# Designing a minibinder for a Thalassolituus helicase

The target is a helicase from Thalassolituus, possibly a single domain of it.

Target sequence: MIKFRLLLWLMARMMKKAAKTNAEFRAQLEGQDFVFQIQTEDKQTVRHFVVKDGKVKSKGKAHADPAFTISFVSAHKGLKIMTAKDRNAFMRGIQEKDILLSGDLTKLMWFQGISKYLKP

Starting binder: NIKKTRSIVEDTKQGIIDSIEGMAILKVVLKMLYAELKANGNDPDIKEQIREAKQMYKDLQKEYPYLQKQNKKYSKKLKKLIKEYIKKFGTIPN

Folding the sequences together gives this model.
Amino acid sequence: MIKFRLLLWLMARMMKKAAKTNAEFRAQLEGQDFVFQIQTEDKQTVRHFVVKDGKVKSKGKAHADPAFTISFVSAHKGLKIMTAKDRNAFMRGIQEKDILLSGDLTKLMWFQGISKYLKP
Amino acid sequence: NIKKTRSIVEDTKQGIIDSIEGMAILKVVLKMLYAELKANGNDPDIKEQIREAKQMYKDLQKEYPYLQKQNKKYSKKLKKLIKEYIKKFGTIPN
Repeated sequence: MIKFRLLLWLMARMMKKAAKTNAEFRAQLEGQDFVFQIQTEDKQTVRHFVVKDGKVKSKGKAHADPAFTISFVSAHKGLKIMTAKDRNAFMRGIQEKDILLSGDLTKLMWFQGISKYLKP
Repeated sequence: NIKKTRSIVEDTKQGIIDSIEGMAILKVVLKMLYAELKANGNDPDIKEQIREAKQMYKDLQKEYPYLQKQNKKYSKKLKKLIKEYIKKFGTIPN
């Protein structure tokens, strides 16, 4: 549980830093104005991300109305899938019902496109 | 139930490893955050990041000894359950 919470916290920090230092990442933020949320289904781990004005802000609590939510069946599965080297791990997680997506699913492609800036 | 007990032993073992790694990462990150705070004055976002990192570290400090105790307890239970199974059925459990 706590290691997944740490991963989401680190992800937020990496996005904030990349927004300041990486022109390719800033290009992915251009024109974006939405909130997305990553959580476990039981909501014991939750973090939202506000993408607006070329910046990323984040808090370790639920947002009232996220545009897009990624829910993992467990913190263990969330950690495994999000740190996997296999590019297909996320899509396989959806197929195996380890991940539930809700909200504006067009943002899924945006999220997948930025994942390379969040992993070495 | 041998299957359940094996699962608990493996989950607590992984939790112990995760706690050690998490505390090590948070120590390094906290040093970086305090340097960033000094360089950027009283930036409220840096302060909130420090608060969250400290809380996660405290939570890991509590979880680590609990997981060690649970792993030891259920490892002994598993060993006992396997011995009883072999004695009763003459085979090694799955």

All structures and binding effects here are computed rather than measured, so however plausible they seem, they remain predictions.

## The charged rim and the target's Trp9

What happens when the binder takes Asp18 to Pro and Asp45 to Gly together?

The pair is predicted to be very harmful. Originally, Asp18 forms a salt bridge with the target's Lys3, and Asp45 with its Lys16; afterward, the binder cannot be placed reliably. Both edits remove a charge and put a poor helix former in a helix, so either effect could be responsible.

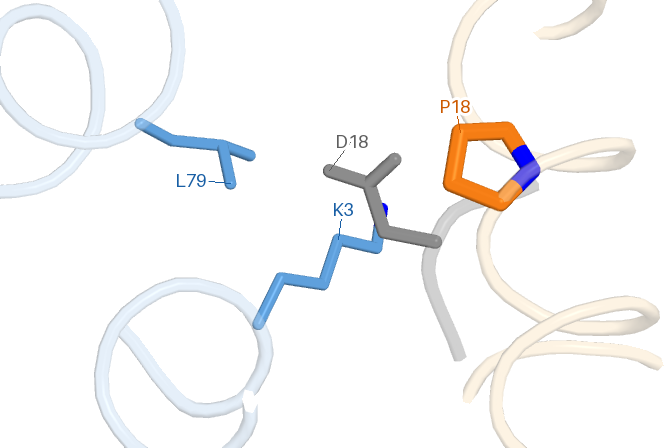
Asp18 to Pro, with the old side chain in gray, the new one in orange, and the target's Lys3 and Leu79 in blue. Here and below, any dashes link polar atoms that lie close in one sampled model; the text goes by what most predictions agree on, which may be fewer bonds.

How does the starting design respond to the shorter side chains of Ile25 to Val and Gln49 to Asn?

The predicted effect is harmful. Val25 loses isoleucine's contact with target Leu6, while Asn49 still touches target Trp9 but lacks glutamine's hydrogen bond to target Arg13. The binder's Ala53 also leaves Trp9. Reach may matter at either edited position.

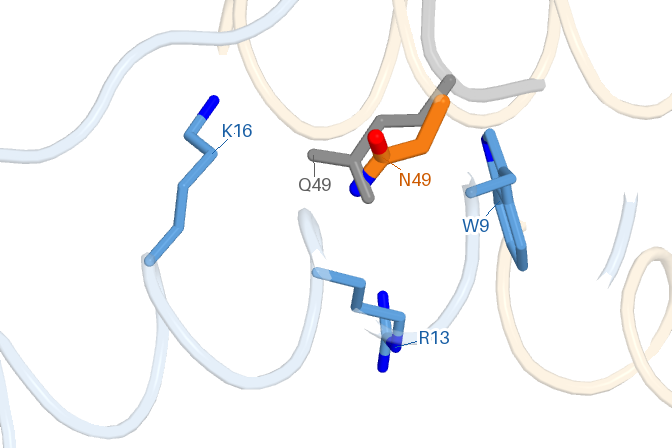
Gln49 to Asn beside the target's Trp9, Arg13 and Lys16.

What does Glu52 to Ser do on its own?

This edit is predicted to be very harmful. The binder's Glu52 lies against target Trp9, hydrogen-bonds to it and pairs with target Arg47. With serine, no dependable arrangement emerges, suggesting that glutamate's length and charge help anchor the binder.

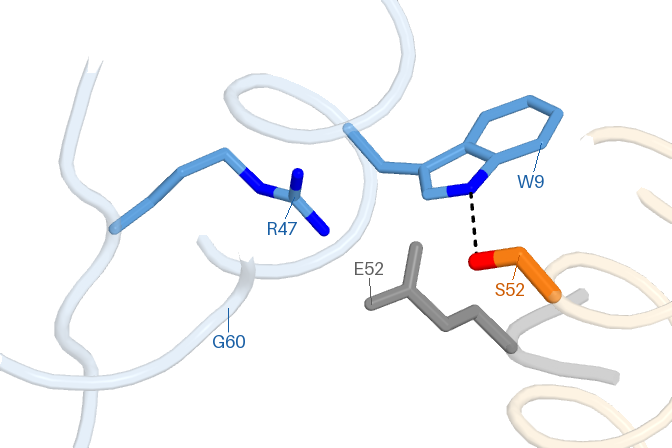
Glu52 to Ser with the target's Trp9, Arg47 and Gly60.

## The hydrophobic face from target Ile2 to Leu10

What follows from Leu60 to Phe and Glu63 to Phe in the binder's second helix?

Together they are predicted to be very helpful, and both enter the best design so far. Each position keeps its contact with target Ile2, and Phe60 also reaches target Leu6. Elsewhere, binder Ile25 meets target Leu10 and binder Val29 meets target Arg13, though binder Gln49 leaves target Trp9. Fuller hydrophobic coverage is a likely reason, but neither edit can be credited alone.

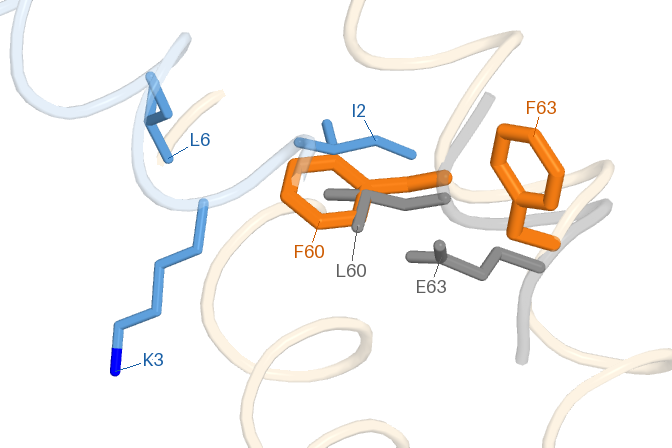
Leu60 to Phe and Glu63 to Phe near the target's Ile2, Lys3 and Leu6.

How does this new design fare with Gln49 to Arg and Met56 to Phe?

The prediction is a very harmful change, with no trustworthy model of the complex. Beforehand, Gln49 hydrogen-bonds to target Arg13, and Met56 nestles among the target's Arg5, Leu6 and Trp9. Arginine might repel Arg13, or a rigid ring might not fit where flexible methionine does.

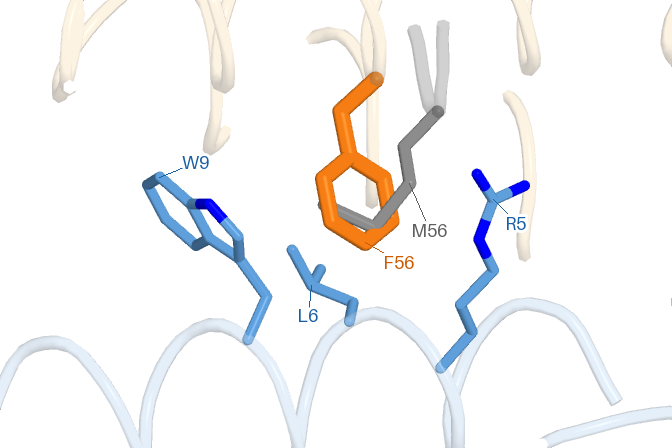
Met56 to Phe among the target's Arg5, Leu6 and Trp9.

Does the extra carbon of Val29 to Leu matter to the binder?

It is predicted to be harmless but brings no gain, so valine stays. Leu29 keeps the contact with target Trp9 and drops that with target Arg13. Binder Gln49 gains a backbone hydrogen bond with Trp9, while binder Ile25 and Phe60 lose target Leu10 and Leu6, respectively. These shifts may roughly cancel.

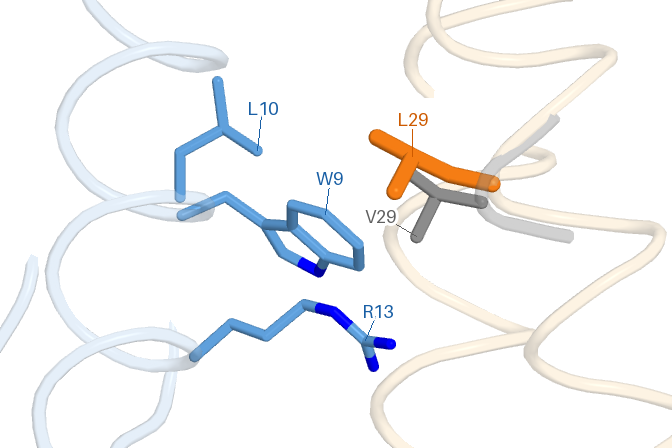
Val29 to Leu facing the target's Trp9, Leu10 and Arg13.

## Around the target's Arg13 and Arg5

What is the effect of Met32 to Glu in the binder's first helix?

The edit is predicted to be helpful and is carried forward. Methionine only grazes target Arg13, whereas glutamate forms a salt bridge with it. Since nothing else is edited, this charge pairing is the likeliest explanation.

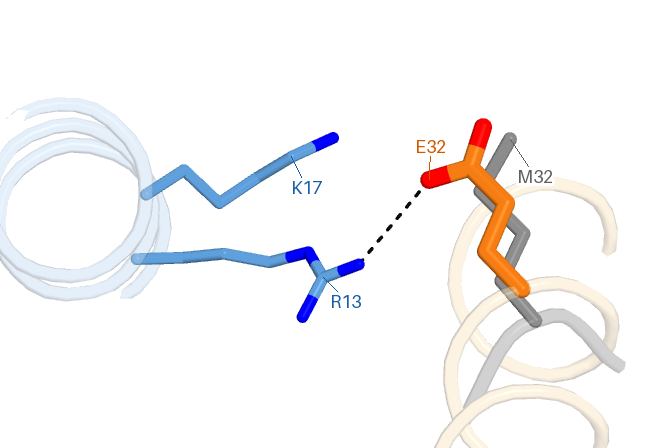
Met32 to Glu beside the target's Arg13 and Lys17.

What if the same position then goes from Glu32 to Arg?

Reversing the charge is predicted to be harmful, so Glu32 stays. The salt bridge to target Arg13 gives way to a glancing contact. Glutamate outperforms both a neutral and a positive side chain here, as expected opposite a basic patch.

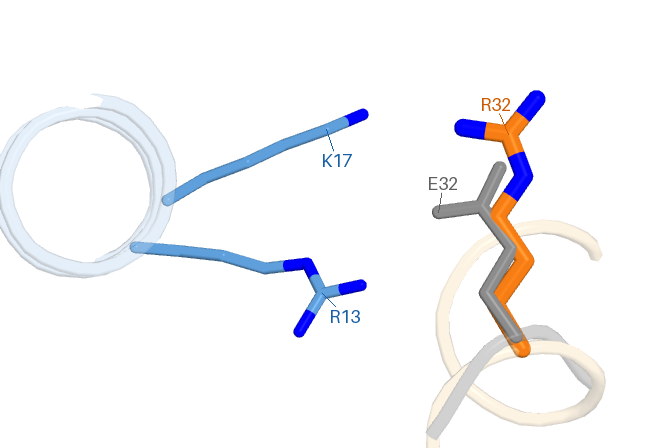
Glu32 to Arg beside the target's Arg13 and Lys17.

How does the binder take an acid at another site, with Met56 to Glu?

This trial is predicted to be very harmful. Glu56 forms a salt bridge with target Arg5 but gives up methionine's packing against target Leu6 and Trp9. Binder Leu33 also loses Trp9, and binder Glu52 loses target Arg47 and Gly60, although binder Glu21 pairs with target Lys3. New salt bridges apparently cannot repay the loss of central hydrophobic packing.

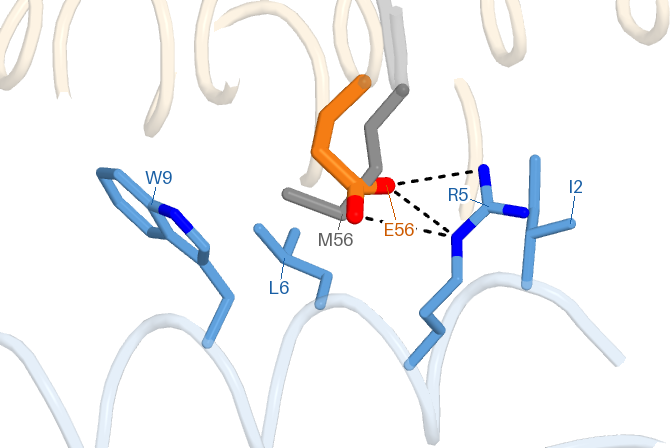
Met56 to Glu with the target's Ile2, Arg5, Leu6 and Trp9.

## Along the binder's first helix

What comes of combining Glu21 to Gln with Leu26 to Tyr?

The combination is predicted to be very harmful. Position 21 loses only a marginal contact with target Lys3. Tyr26 keeps target Leu6 and adds target Trp9, but binder Met56 loses Trp9, binder Val29 loses target Arg13, and binder Ile25 shifts from target Leu10 to Leu6. The ring may crowd its neighbors, though the lost charge could also contribute.

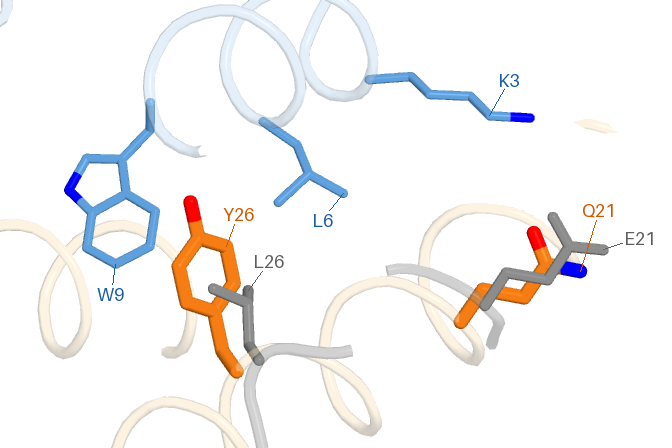
Leu26 to Tyr and Glu21 to Gln near the target's Lys3, Leu6 and Trp9.

How does Asp18 to Phe, an acid exchanged for a ring, affect the design?

A harmful effect is predicted. Phe18 still lies against target Lys3 and now touches target Leu6, but it cannot make aspartate's salt bridge to Lys3. Charge seems to be worth more than added packing here.

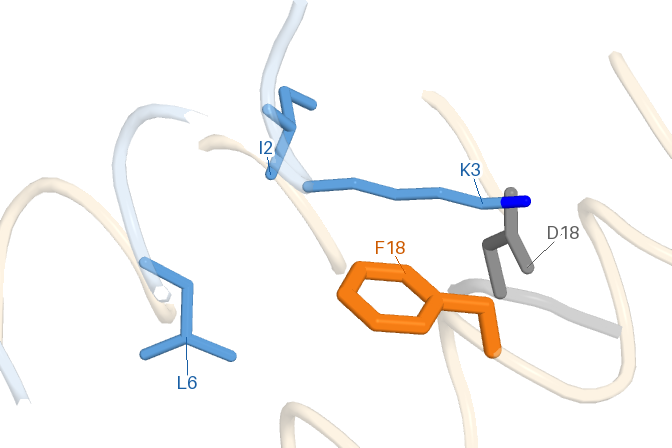
Asp18 to Phe with the target's Ile2, Lys3 and Leu6.

What do Ser7 to Lys and Val28 to Ile change for the binder?

They are predicted to be harmless, leaving the design about level, and are not kept. Neither position holds a lasting contact with the target before or after, which probably explains the indifference.

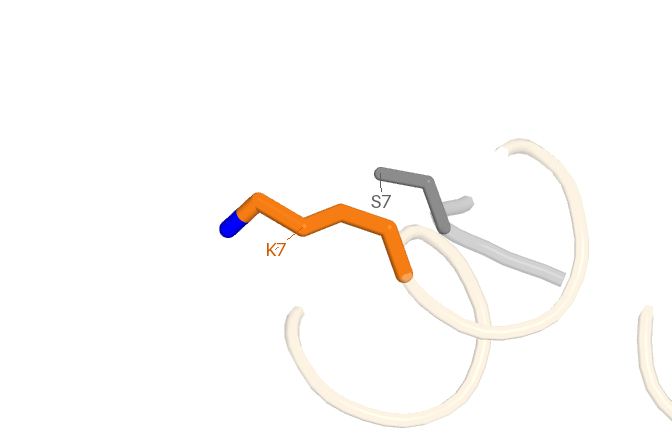
Ser7 to Lys, with no target residue near enough to be drawn.

## Both binder helices, from target Leu6 to Lys16 and Arg47

What is the result of Glu52 to Asp together with Asp59 to Asn?

Though chemically conservative, the pair is predicted to be harmful. Asp52 retains the packing and hydrogen bond with target Trp9 but no longer reaches target Arg47 or the backbone of target Gly60. Asn59 loses aspartate's contact with target Ile2 and its salt bridge to target Arg5. Binder Leu33 and Met56 lose some packing too, and gains at binder Glu21 and Gln49 apparently do not compensate.

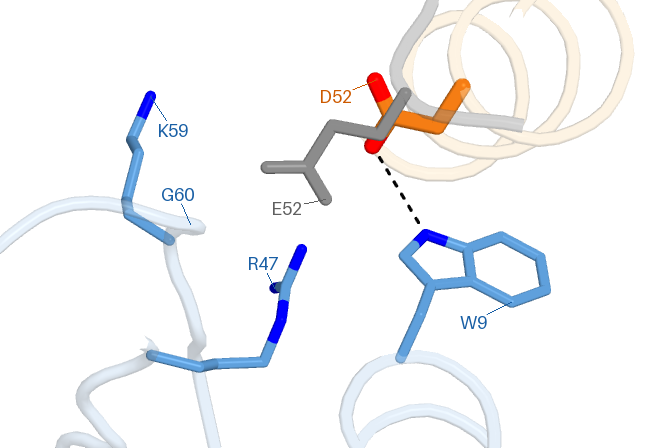
Glu52 to Asp with the target's Trp9, Arg47, Lys59 and Gly60.

Where do Ile25 to Met and Ala53 to Pro leave the binder?

These edits are predicted to be very harmful. Position 25 trades target Leu10 for Leu6, and Pro53 touches target Trp9 as alanine does. However, binder Val29 and Glu32 both lose target Arg13, and binder Glu52 loses its hydrogen bond to Trp9, while new contacts appear at target Ile2 and Lys3. Proline may distort the second helix and shift the binder, but its effect cannot be separated from methionine's.

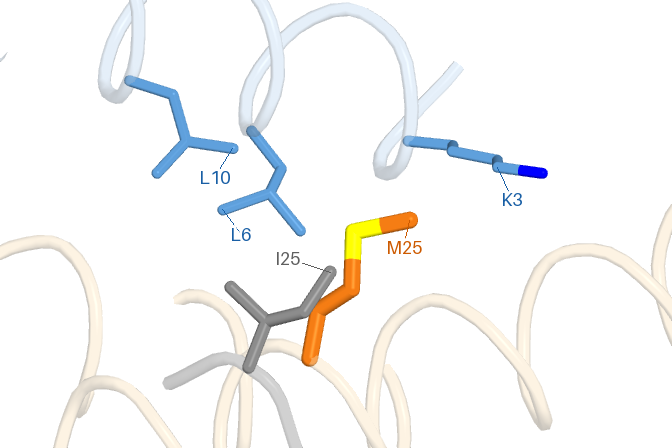
Ile25 to Met near the target's Lys3, Leu6 and Leu10.

How does a nonpolar side chain serve the binder in Glu52 to Leu?

Leucine is predicted to be very harmful, leaving the binder's placement uncertain. It could in principle lie against target Trp9, but it cannot reproduce glutamate's polar bonds to the target's Trp9, Arg47 and Gly60. Taken with serine and aspartate, this points to a need for both negative charge and reach.

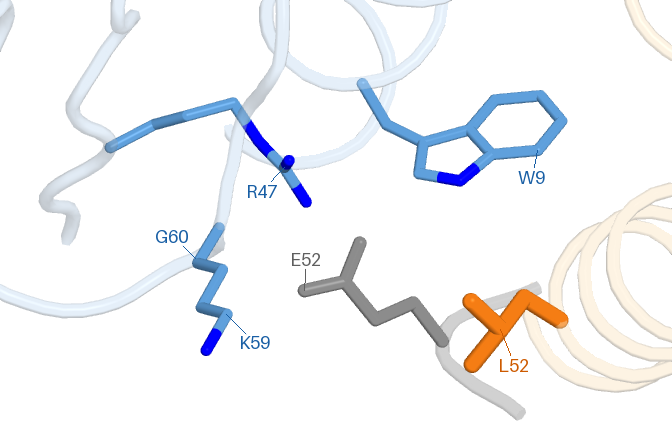
Glu52 to Leu with the target's Trp9, Arg47, Lys59 and Gly60.

What happens at the start of the binder's second helix with Asp45 to Thr?

The edit is predicted to be harmful. Aspartate rests against target Lys16 and forms a salt bridge with it, whereas threonine makes no persistent contact. Binder Glu52 also loses target Arg47 and Gly60, so despite some new contacts elsewhere, this end of the helix may be less well seated.

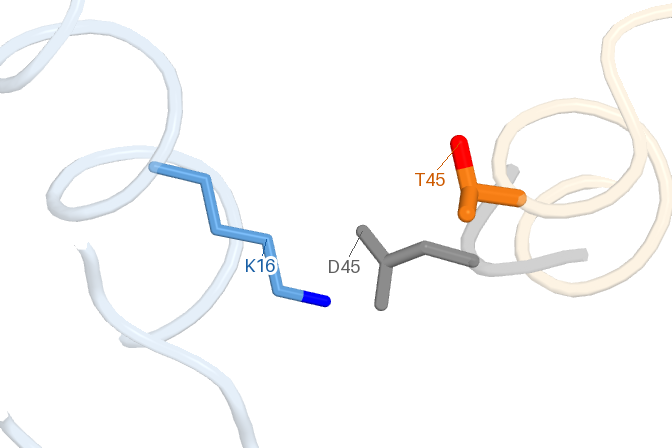
Asp45 to Thr beside the target's Lys16.

What about Ile25 to Leu with Phe63 to Glu, which restores the binder's original residue at 63?

This pair is predicted to be helpful, and both edits join the best design so far. Position 25 still touches target Leu10 and position 63 still touches target Ile2, while binder Glu52 loses its hydrogen bond to target Trp9. The contacts do not explain the gain, and either edit could be its source.

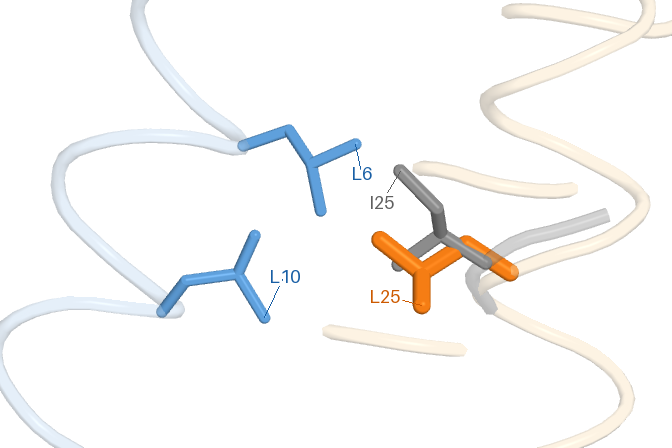
Ile25 to Leu facing the target's Leu6 and Leu10.

How does the binder respond to the larger side chain of Leu25 to Trp?

Tryptophan is predicted to be harmful, so Leu25 stays. Trp25 covers target Leu6 as well as Leu10, but binder Gln49 loses its contact with target Lys16. The bulky ring may nudge the helices out of their preferred fit.

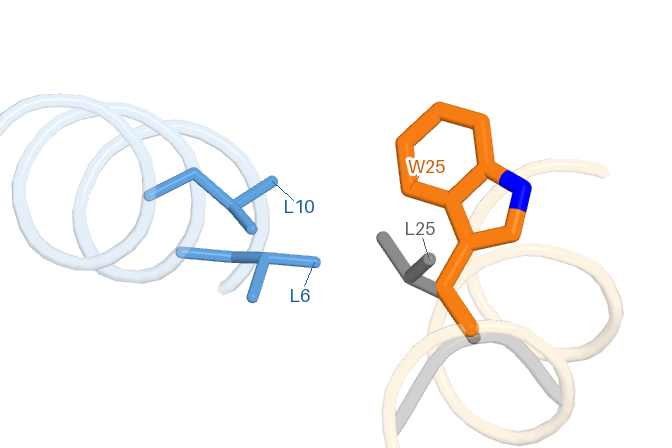
Leu25 to Trp facing the target's Leu6 and Leu10.

## The whole interface

The best design overall carries Ile25 to Leu, Met32 to Glu and Leu60 to Phe, and is predicted to be far better than the starting binder.

Final binder: NIKKTRSIVEDTKQGIIDSIEGMALLKVVLKELYAELKANGNDPDIKEQIREAKQMYKDFQKEYPYLQKQNKKYSKKLKKLIKEYIKKFGTIPN

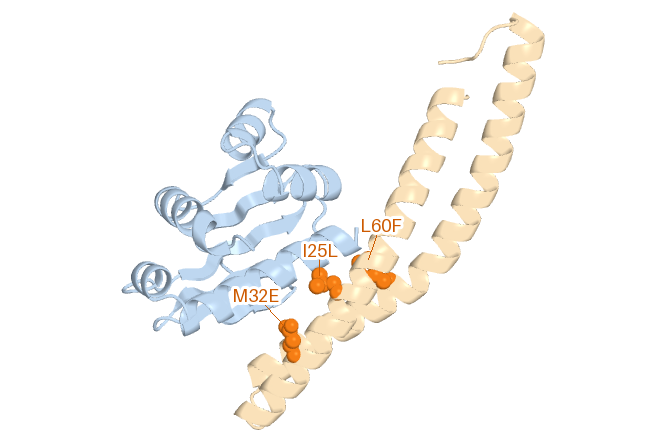
The final complex, with the target in pale blue, the binder in pale orange and the side chains that differ from the start as orange spheres.

The predictions favor a hydrophobic center over the target's Ile2, Leu6, Trp9 and Leu10. The binder supplies it with aliphatic Leu25, Leu26, Val29 and Leu33, small Ala53, flexible Met56 and aromatic Phe60. Leu25 and Phe60 each arrive alongside another edit, so their individual value is uncertain, and a ring at binder position 63 appears unnecessary.

Around that center, they favor acids facing the target's basic residues: binder Asp18 for Lys3, Glu32 for Arg13 and Lys17, Asp45 for Lys16, and especially Glu52, which lies against target Trp9 and reaches target Arg47 and Gly60. Single edits support each of these. Binder Glu36 and Asp59 fit the same pattern at target Arg13 and Arg5, though neither is tested alone.

The predictions argue against removing or reversing the acids at binder positions 18, 32, 45 and 52, putting an acid at 56, or placing tryptophan at 25. Less directly, the paired edits warn against proline in the helices and aromatic rings at 26 and 56. A new contact looks most promising when it leaves the existing packing and charge pairs in place.